# Side-chain changes in a nanobody designed against ribosomal protein bS20

Target, small ribosomal subunit protein bS20 from Armatimonadota: MPNIKSVVKDVKKSRANRLRNVAAKSAIKTFVKKARTAIDSGDAGVTGPAVLQAISVIDKAVERGIIHKNAGARRKSRLMRRAHRSQSQQ

Starting nanobody (VHH): QVQLVESGGRLVQTGGSLRLSCAASGDTFSIWVVGWFRQAPGKEREFVAAINWSSGNTYYADSVAGRFTISRDNAKNTVALQMNSLKPEDTAIYYCAALVWDRSGDLSKYWGQGTQVTVSS

The predicted pose of the binder on its target:
Amino acid sequence: MPNIKSVVKDVKKSRANRLRNVAAKSAIKTFVKKARTAIDSGDAGVTGPAVLQAISVIDKAVERGIIHKNAGARRKSRLMRRAHRSQSQQ
Amino acid sequence: QVQLVESGGRLVQTGGSLRLSCAASGDTFSIWVVGWFRQAPGKEREFVAAINWSSGNTYYADSVAGRFTISRDNAKNTVALQMNSLKPEDTAIYYCAALVWDRSGDLSKYWGQGTQVTVSS
């Protein structure tokens, strides 16, 4: 006979996980967009910190299993390549 | 390879001050940006402050703006975080992080091991 407390605990855990995943994916979108905007502006002083924040948010999401490591690597690679091109063009 | 070592974390009273240091060693010629992050018990890691290595431009999270100051000493390859007007909510493990261009032109991120800051009521 299933324990009612166990069932309630499972439902709460599932909802908390879903909310956390949505927030993390939203944070990735926000910080990647900020980093891309900083890169495109050409302001080298702003670009570094913005890229650092975006990479850190992506890495945290991969560590927590919210996005697959391959998806994280792909996002970081695109961002880093864009930053590199911006610095090279001067 | 770049290695980062944080130091200076300790127990302080509310309203007190503390200075953290991050020493960079190894192939540090192409450091782009150094920043501080923190992670409180039961919370997600969050950005605190960053400094562009060459320009010296600084950036702060809203929660610490006006209370914390990030600075660098390029001659010693160190970055400091001066923390004033400390509050219990500043209690966390503080991590130094850096973005570094390697000789192949790739960008790498490095983390330190962290230093514990505890602000008592």

The site was a largely helical surface of the target. It ran from a loop at A44 and G45, through G48 and P49 and the hydrophobic V51, L52 and I55, to the charged D59, K60 and R64. Target M80, A83, H84 and Q87 formed an adjoining patch.

In the starting nanobody, CDR1 residues W32 and V33 lay near target G48, CDR2 met the loop, and CDR3 reached across the hydrophobic residues to the adjoining patch. Framework residues also took part: F37 and F47 packed against the target, and E44 formed salt bridges with target K60 and R64. Numbering is sequential along each chain and follows no antibody scheme.

All structures were computed, and every statement about binding is a prediction from a modeled interface, not a measurement. Each candidate was built on and compared with the reference, meaning the best design up to that point, initially the starting nanobody.

## V33K

Changing V33 in CDR1 to lysine lowered predicted affinity. The valine had packed against target G48, P49 and L52, whereas the candidate could not be placed on the target with confidence. A long, charged side chain probably suited this close, nonpolar contact poorly. V33 was retained.

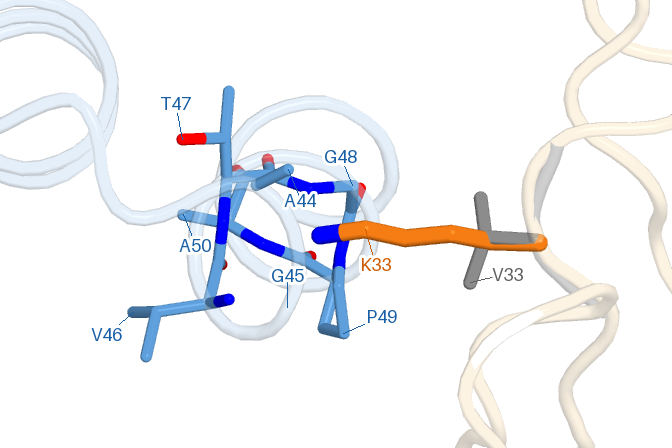
V33K laid onto the reference pose near target G48 and P49, with the old side chain in gray, the new one in orange and target residues in blue. Throughout, dashed lines are the polar contacts of just the one model drawn; the text goes by what most predictions agree on, which may be fewer bonds.

## L107Y

The candidate carrying L107Y in CDR3 was a much better predicted binder. Leucine and tyrosine both packed against target M80, but further contacts appeared elsewhere: binder W32 reached M80, binder E44 added packing against target R64, and binder R45 formed a salt bridge with target E63. Aromatic rings often pair well with methionine, and the larger side chain may have helped seat the whole nanobody. This candidate became the reference.

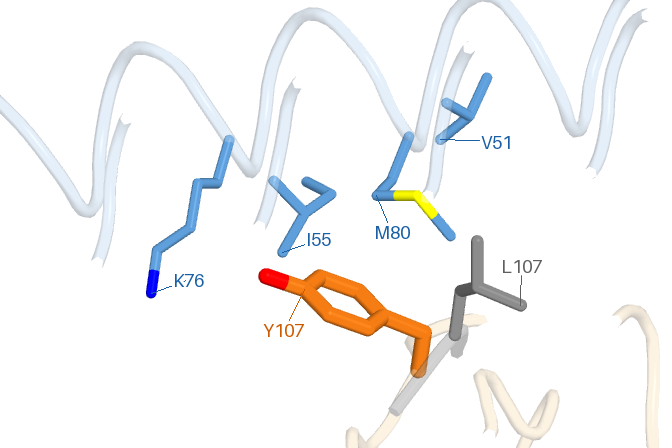
L107Y beside target V51, I55, K76 and M80.

## V33Y

Tyrosine in place of binder V33 was predicted to impair binding severely. No reliable pose emerged, so nothing could be said of contacts replacing those with target G48, P49 and L52. Glycine lets a partner come very close to a helix backbone, and a bulky ring may have prevented that approach. The change was discarded.

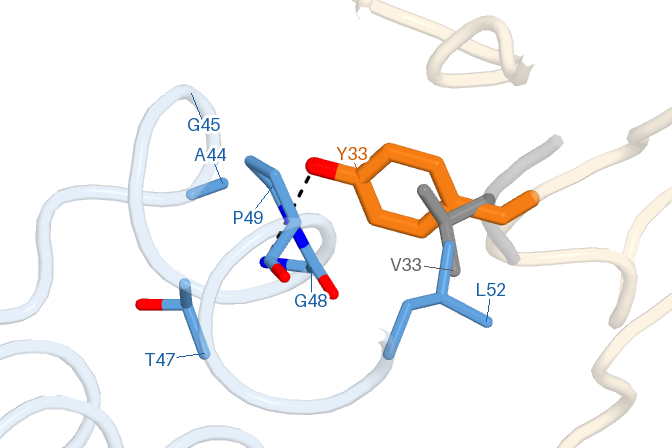
V33Y with target G48, P49, L52 and neighboring residues.

## Y59F

Y59F in CDR2 left predicted affinity essentially unchanged. Phenylalanine packed against target P49 as tyrosine had, and binder W32 gained a contact with target Q87. The ring appeared sufficient for covering the proline, with the hydroxyl contributing little in this reference. Y59 stayed.

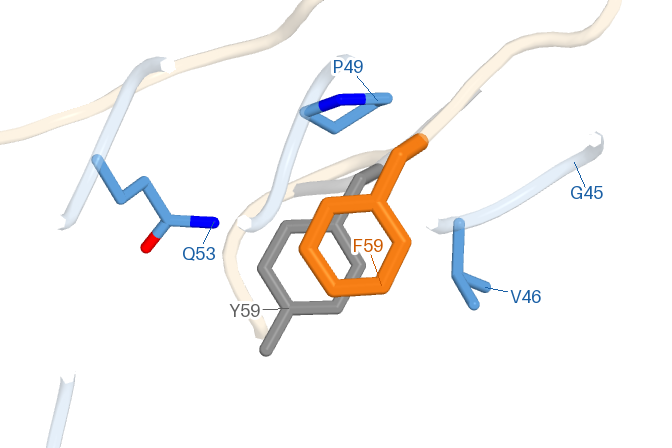
Y59F near target G45, V46, P49 and Q53.

## G56P, W101R and Y107L

Combining G56P in CDR2 with W101R and Y107L in CDR3 gave a poorer predicted binder. Binder position 56 had no persistent target contact in either form. W101 had packed across target M80, A83, H84 and Q87, while arginine offered only a hydrogen bond to Q87. L107 still touched M80, and binder Y59 gained packing and a backbone hydrogen bond at target G45.

Lost aromatic packing at position 101 and reversal of the favorable L107Y change were both plausible causes, but their effects could not be separated from each other or from that of the proline. None of these changes was kept.

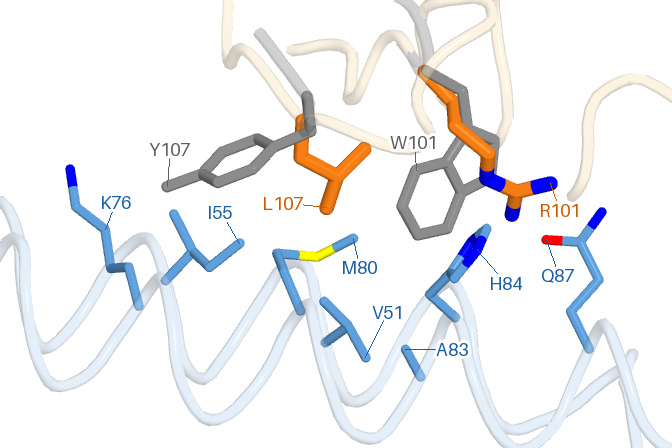
W101R and Y107L with target residues including M80, A83, H84 and Q87.

## N57Q, L99A and W101T

Predicted affinity was far lower with N57Q in CDR2 and L99A and W101T in CDR3. In the reference, N57 had rested on target G45, L99 on target V51 and L52, and W101 on the patch from target M80 to Q87. The candidate had no dependable pose. Shrinking both CDR3 side chains presumably removed much nonpolar surface, although no single change could be blamed. The reference stood.

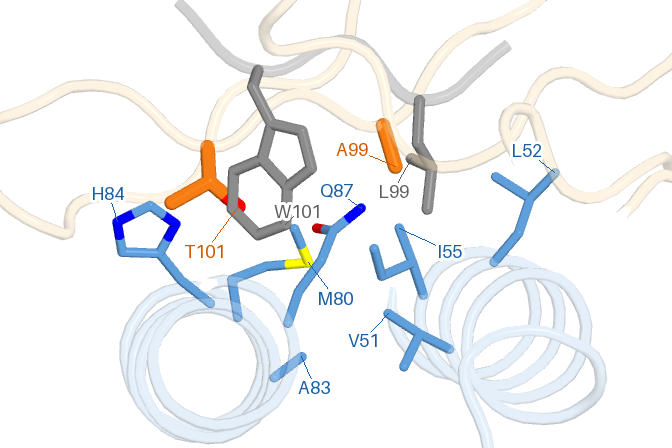
W101T and L99A with target V51, L52, I55 and the patch from M80 to Q87.

## W32L

W32L in CDR1 produced a far poorer predicted binder. Tryptophan had spanned target T47, G48 and V51 on one side and M80 and A83 on the other, and with leucine the placement of the nanobody became uncertain. Hydrophobicity alone seemed insufficient here, perhaps because a branched side chain could not cover this stretch as a flat ring did. The leucine was not adopted.

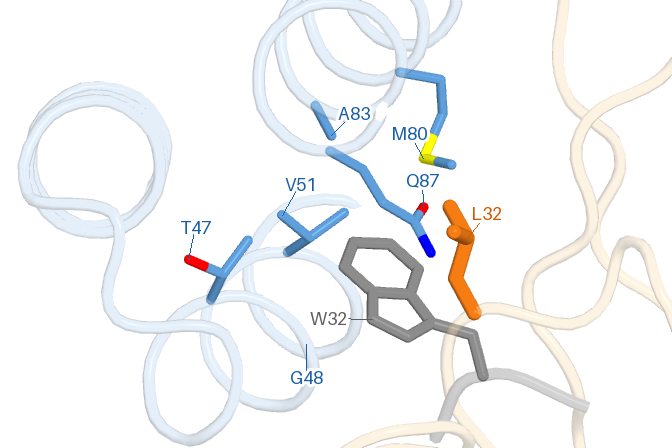
W32L among target T47, G48, V51, M80, A83 and Q87.

## N52D, L99P and K109R

Together, N52D in CDR2 and L99P and K109R in CDR3 were predicted to impair binding greatly. N52 had hydrogen-bonded to the backbone of target A44, L99 had packed against target V51 and L52, and K109 had formed a salt bridge with target D59. No convincing complex was obtained for the candidate.

Aspartate lacks the side-chain hydrogen-bond donor of asparagine, and proline constrains the backbone, while arginine at least preserves the positive charge. Which change mattered most remained unresolved, and all were dropped.

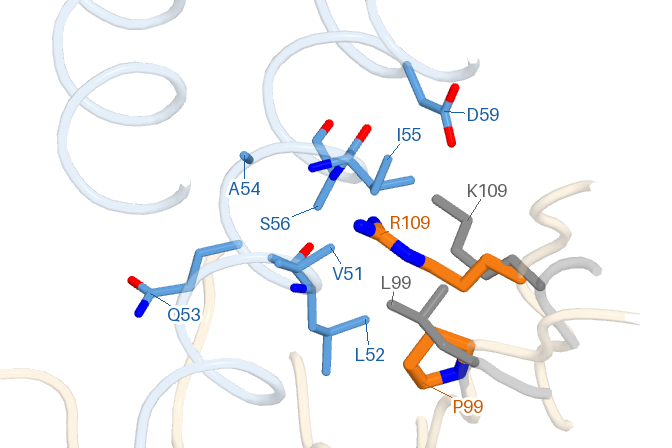
L99P and K109R laid onto the reference pose near target V51, L52, I55, S56 and D59.

## K109Y

Replacing K109 in CDR3 with tyrosine reduced predicted affinity. The tyrosine packed against target I55, D59 and K76 and hydrogen-bonded to D59 and K76, but the lysine's salt bridge with D59 was gone. The charge pair was apparently worth more than this wider set of contacts, so K109 was retained.

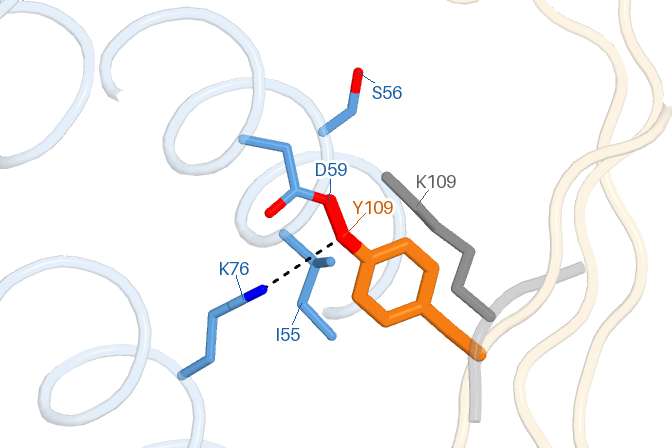
K109Y beside target I55, S56, D59 and K76.

## L99F

With L99F in CDR3, predicted affinity fell sharply. Leucine had fitted against target V51 and L52, and the phenylalanine candidate yielded no trustworthy pose. Both side chains are hydrophobic, which suggested a problem of shape: the larger, rigid ring may not have fitted in the middle of the interface. L99 remained.

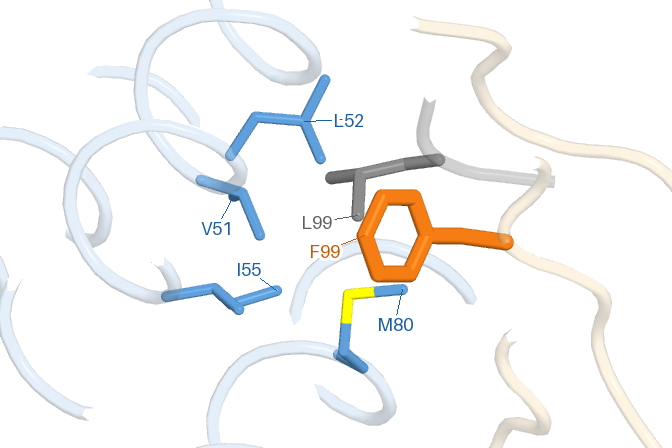
L99F with target V51, L52, I55 and M80.

## W32Y

W32Y in CDR1 was predicted to improve binding. Tyrosine kept the tryptophan's contacts with target G48, V51, M80 and A83, gave up T47 and added Q87. Binder L99 also extended its packing to target I55 and M80. Taken with W32L, this suggested that the position needed an aromatic ring, and that the smaller ring of tyrosine let neighboring side chains settle more closely. The candidate became the reference.

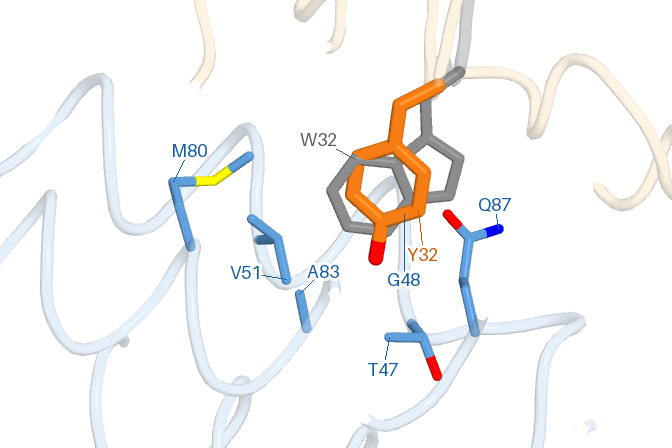
W32Y among target T47, G48, V51, M80, A83 and Q87.

## N52Y, N57Y and W101N

The candidate with N52Y and N57Y in CDR2 and W101N in CDR3 was a much poorer predicted binder. The asparagines had met the target loop, N52 through a hydrogen bond to the A44 backbone and N57 by packing against G45. W101 had covered target M80, A83, H84 and Q87 and hydrogen-bonded to Q87.

The altered nanobody could not be positioned reliably. Crowding at the loop, loss of the CDR3 ring, or both could have been responsible. The reference was unchanged.

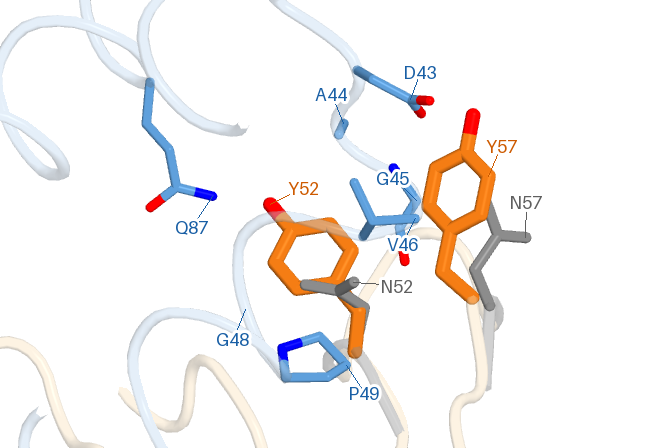
N52Y and N57Y laid onto the reference pose near target A44, G45, G48 and P49.

## V33S

Serine at CDR1 position 33 lowered predicted affinity substantially. It touched target G48 but lost the valine's packing against P49 and L52. Binder N52 gained a contact with P49, while binder Y59 lost its contact with target Q53. Since lysine and tyrosine had also fared worse, the position appeared to call for a compact nonpolar side chain large enough to reach L52. V33 was again retained.

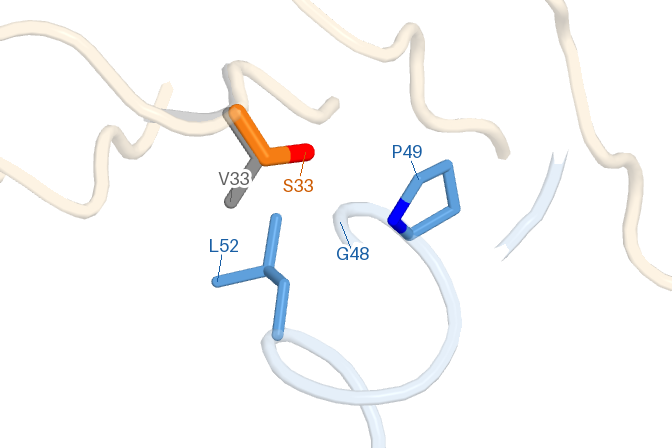
V33S facing target G48, P49 and L52.

## N57S, Y59S and K109P

N57S and Y59S in CDR2, combined with K109P in CDR3, were predicted to impair binding markedly. S57 still lay against target G45, and S59 kept target P49 but no longer reached Q53. Proline at position 109 packed against target I55, replacing the lysine's hydrogen bond to target S56 and salt bridge with D59. Binder W101 also lost contact with target M80.

Removal of the salt bridge was consistent with the K109Y result, though the other changes may have contributed. None was carried forward.

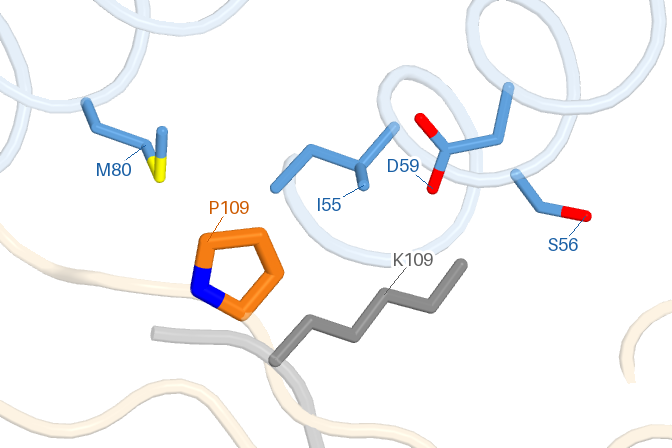
K109P near target I55, S56, D59 and M80.

## I51V

I51V in CDR2 gave about the same predicted affinity as the reference. The isoleucine had made no lasting target contact, and the valine only grazed target P49. A conservative change largely outside the interface evidently mattered little, and binder I51 was left in place.

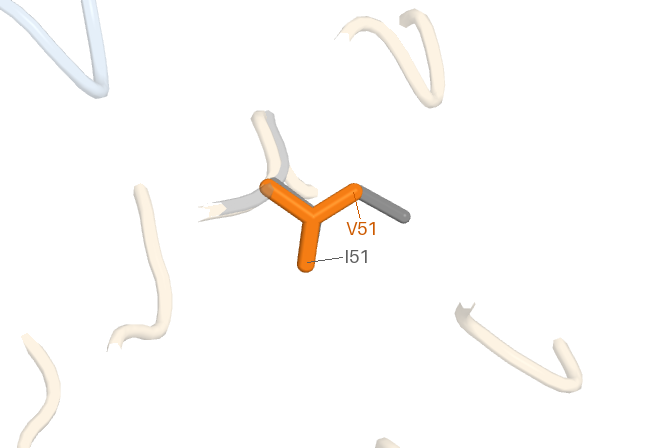
I51V, with no target residue close enough to be drawn.

## N52S, W101Y and Y107L

Predicted affinity was much lower for the combination of N52S in CDR2 with W101Y and Y107L in CDR3. S52 hydrogen-bonded to the backbone of target G45 as well as A44. Y101 kept packing against target H84 and the hydrogen bond to Q87, but no longer packed against M80, A83 or Q87. L107 still touched M80.

Elsewhere, binder L99 lost target M80, binder Y59 lost target Q53, and binder K109 lost its hydrogen bond to target S56 while gaining packing against I55. Thinner coverage of M80 was a plausible explanation, though it could not be assigned to one change. The candidate was set aside.

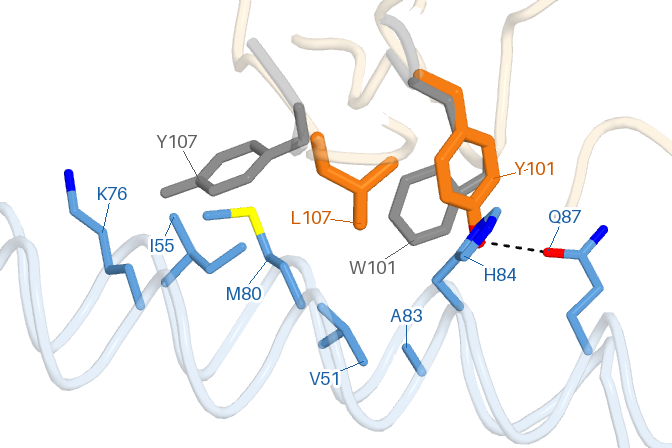
W101Y and Y107L with target residues including M80, A83, H84 and Q87.

## S30G, S55G and W101F

S30G in CDR1, S55G in CDR2 and W101F in CDR3 together gave a better predicted binder. Neither glycine made a sustained target contact. Of the serines they replaced, only S55 had brushed the target, at A44 and G45. F101 preserved packing against target M80, A83 and H84 but gave up both the packing and the hydrogen bond at Q87.

The contacts did not explain the gain, and no change was tested alone. They did suggest that a hydrogen bond from position 101 to Q87 was dispensable. All three changes were carried forward.

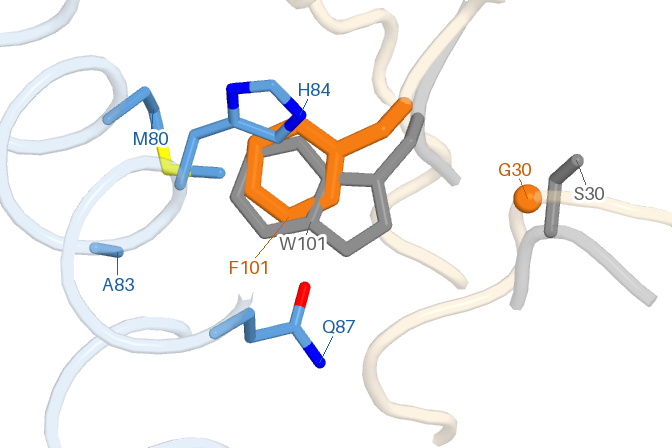
W101F and S30G, with target M80, A83, H84 and Q87.

## The final design

The last candidate was the best overall. It differed from the starting nanobody by S30G, W32Y, S55G, W101F and L107Y, had a confidently modeled interface, and was a far better predicted binder.

Final sequence: QVQLVESGGRLVQTGGSLRLSCAASGDTFGIYVVGWFRQAPGKEREFVAAINWSGGNTYYADSVAGRFTISRDNAKNTVALQMNSLKPEDTAIYYCAALVFDRSGDYSKYWGQGTQVTVSS

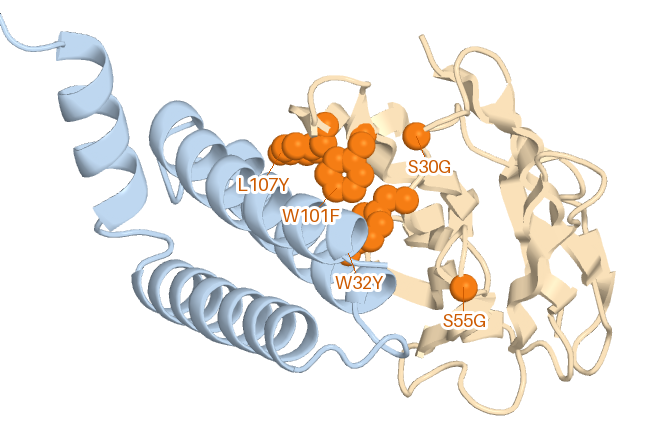
The final complex, with the target in pale blue, the binder in pale orange and side chains that differ from the start as orange spheres.

## What the target wanted from a binder

The predictions favored aromatic side chains around target M80 and A83. Tyrosine was preferred to tryptophan or leucine at binder position 32, and to leucine at position 107. Phenylalanine at position 101 belonged to the best design, though its own contribution was not isolated. Against target G48, P49, V51 and L52, the predictions favored closely fitting aliphatic residues, namely binder V33 and L99.

Toward the charged end of the site, they favored binder K109 opposite target D59. Binder E44 paired with target K60 and R64, and binder F37 and F47 packed against target L52, S56 and Q53, but these framework positions were never varied. In CDR2, either tyrosine or phenylalanine at position 59 served against target P49, while N52 and N57 met the target loop and were changed only in combinations.

The predictions argued against bulky, charged or small polar residues at binder position 33, phenylalanine at 99, loss of the ring at 32, and trading the salt bridge at 109 for neutral contacts.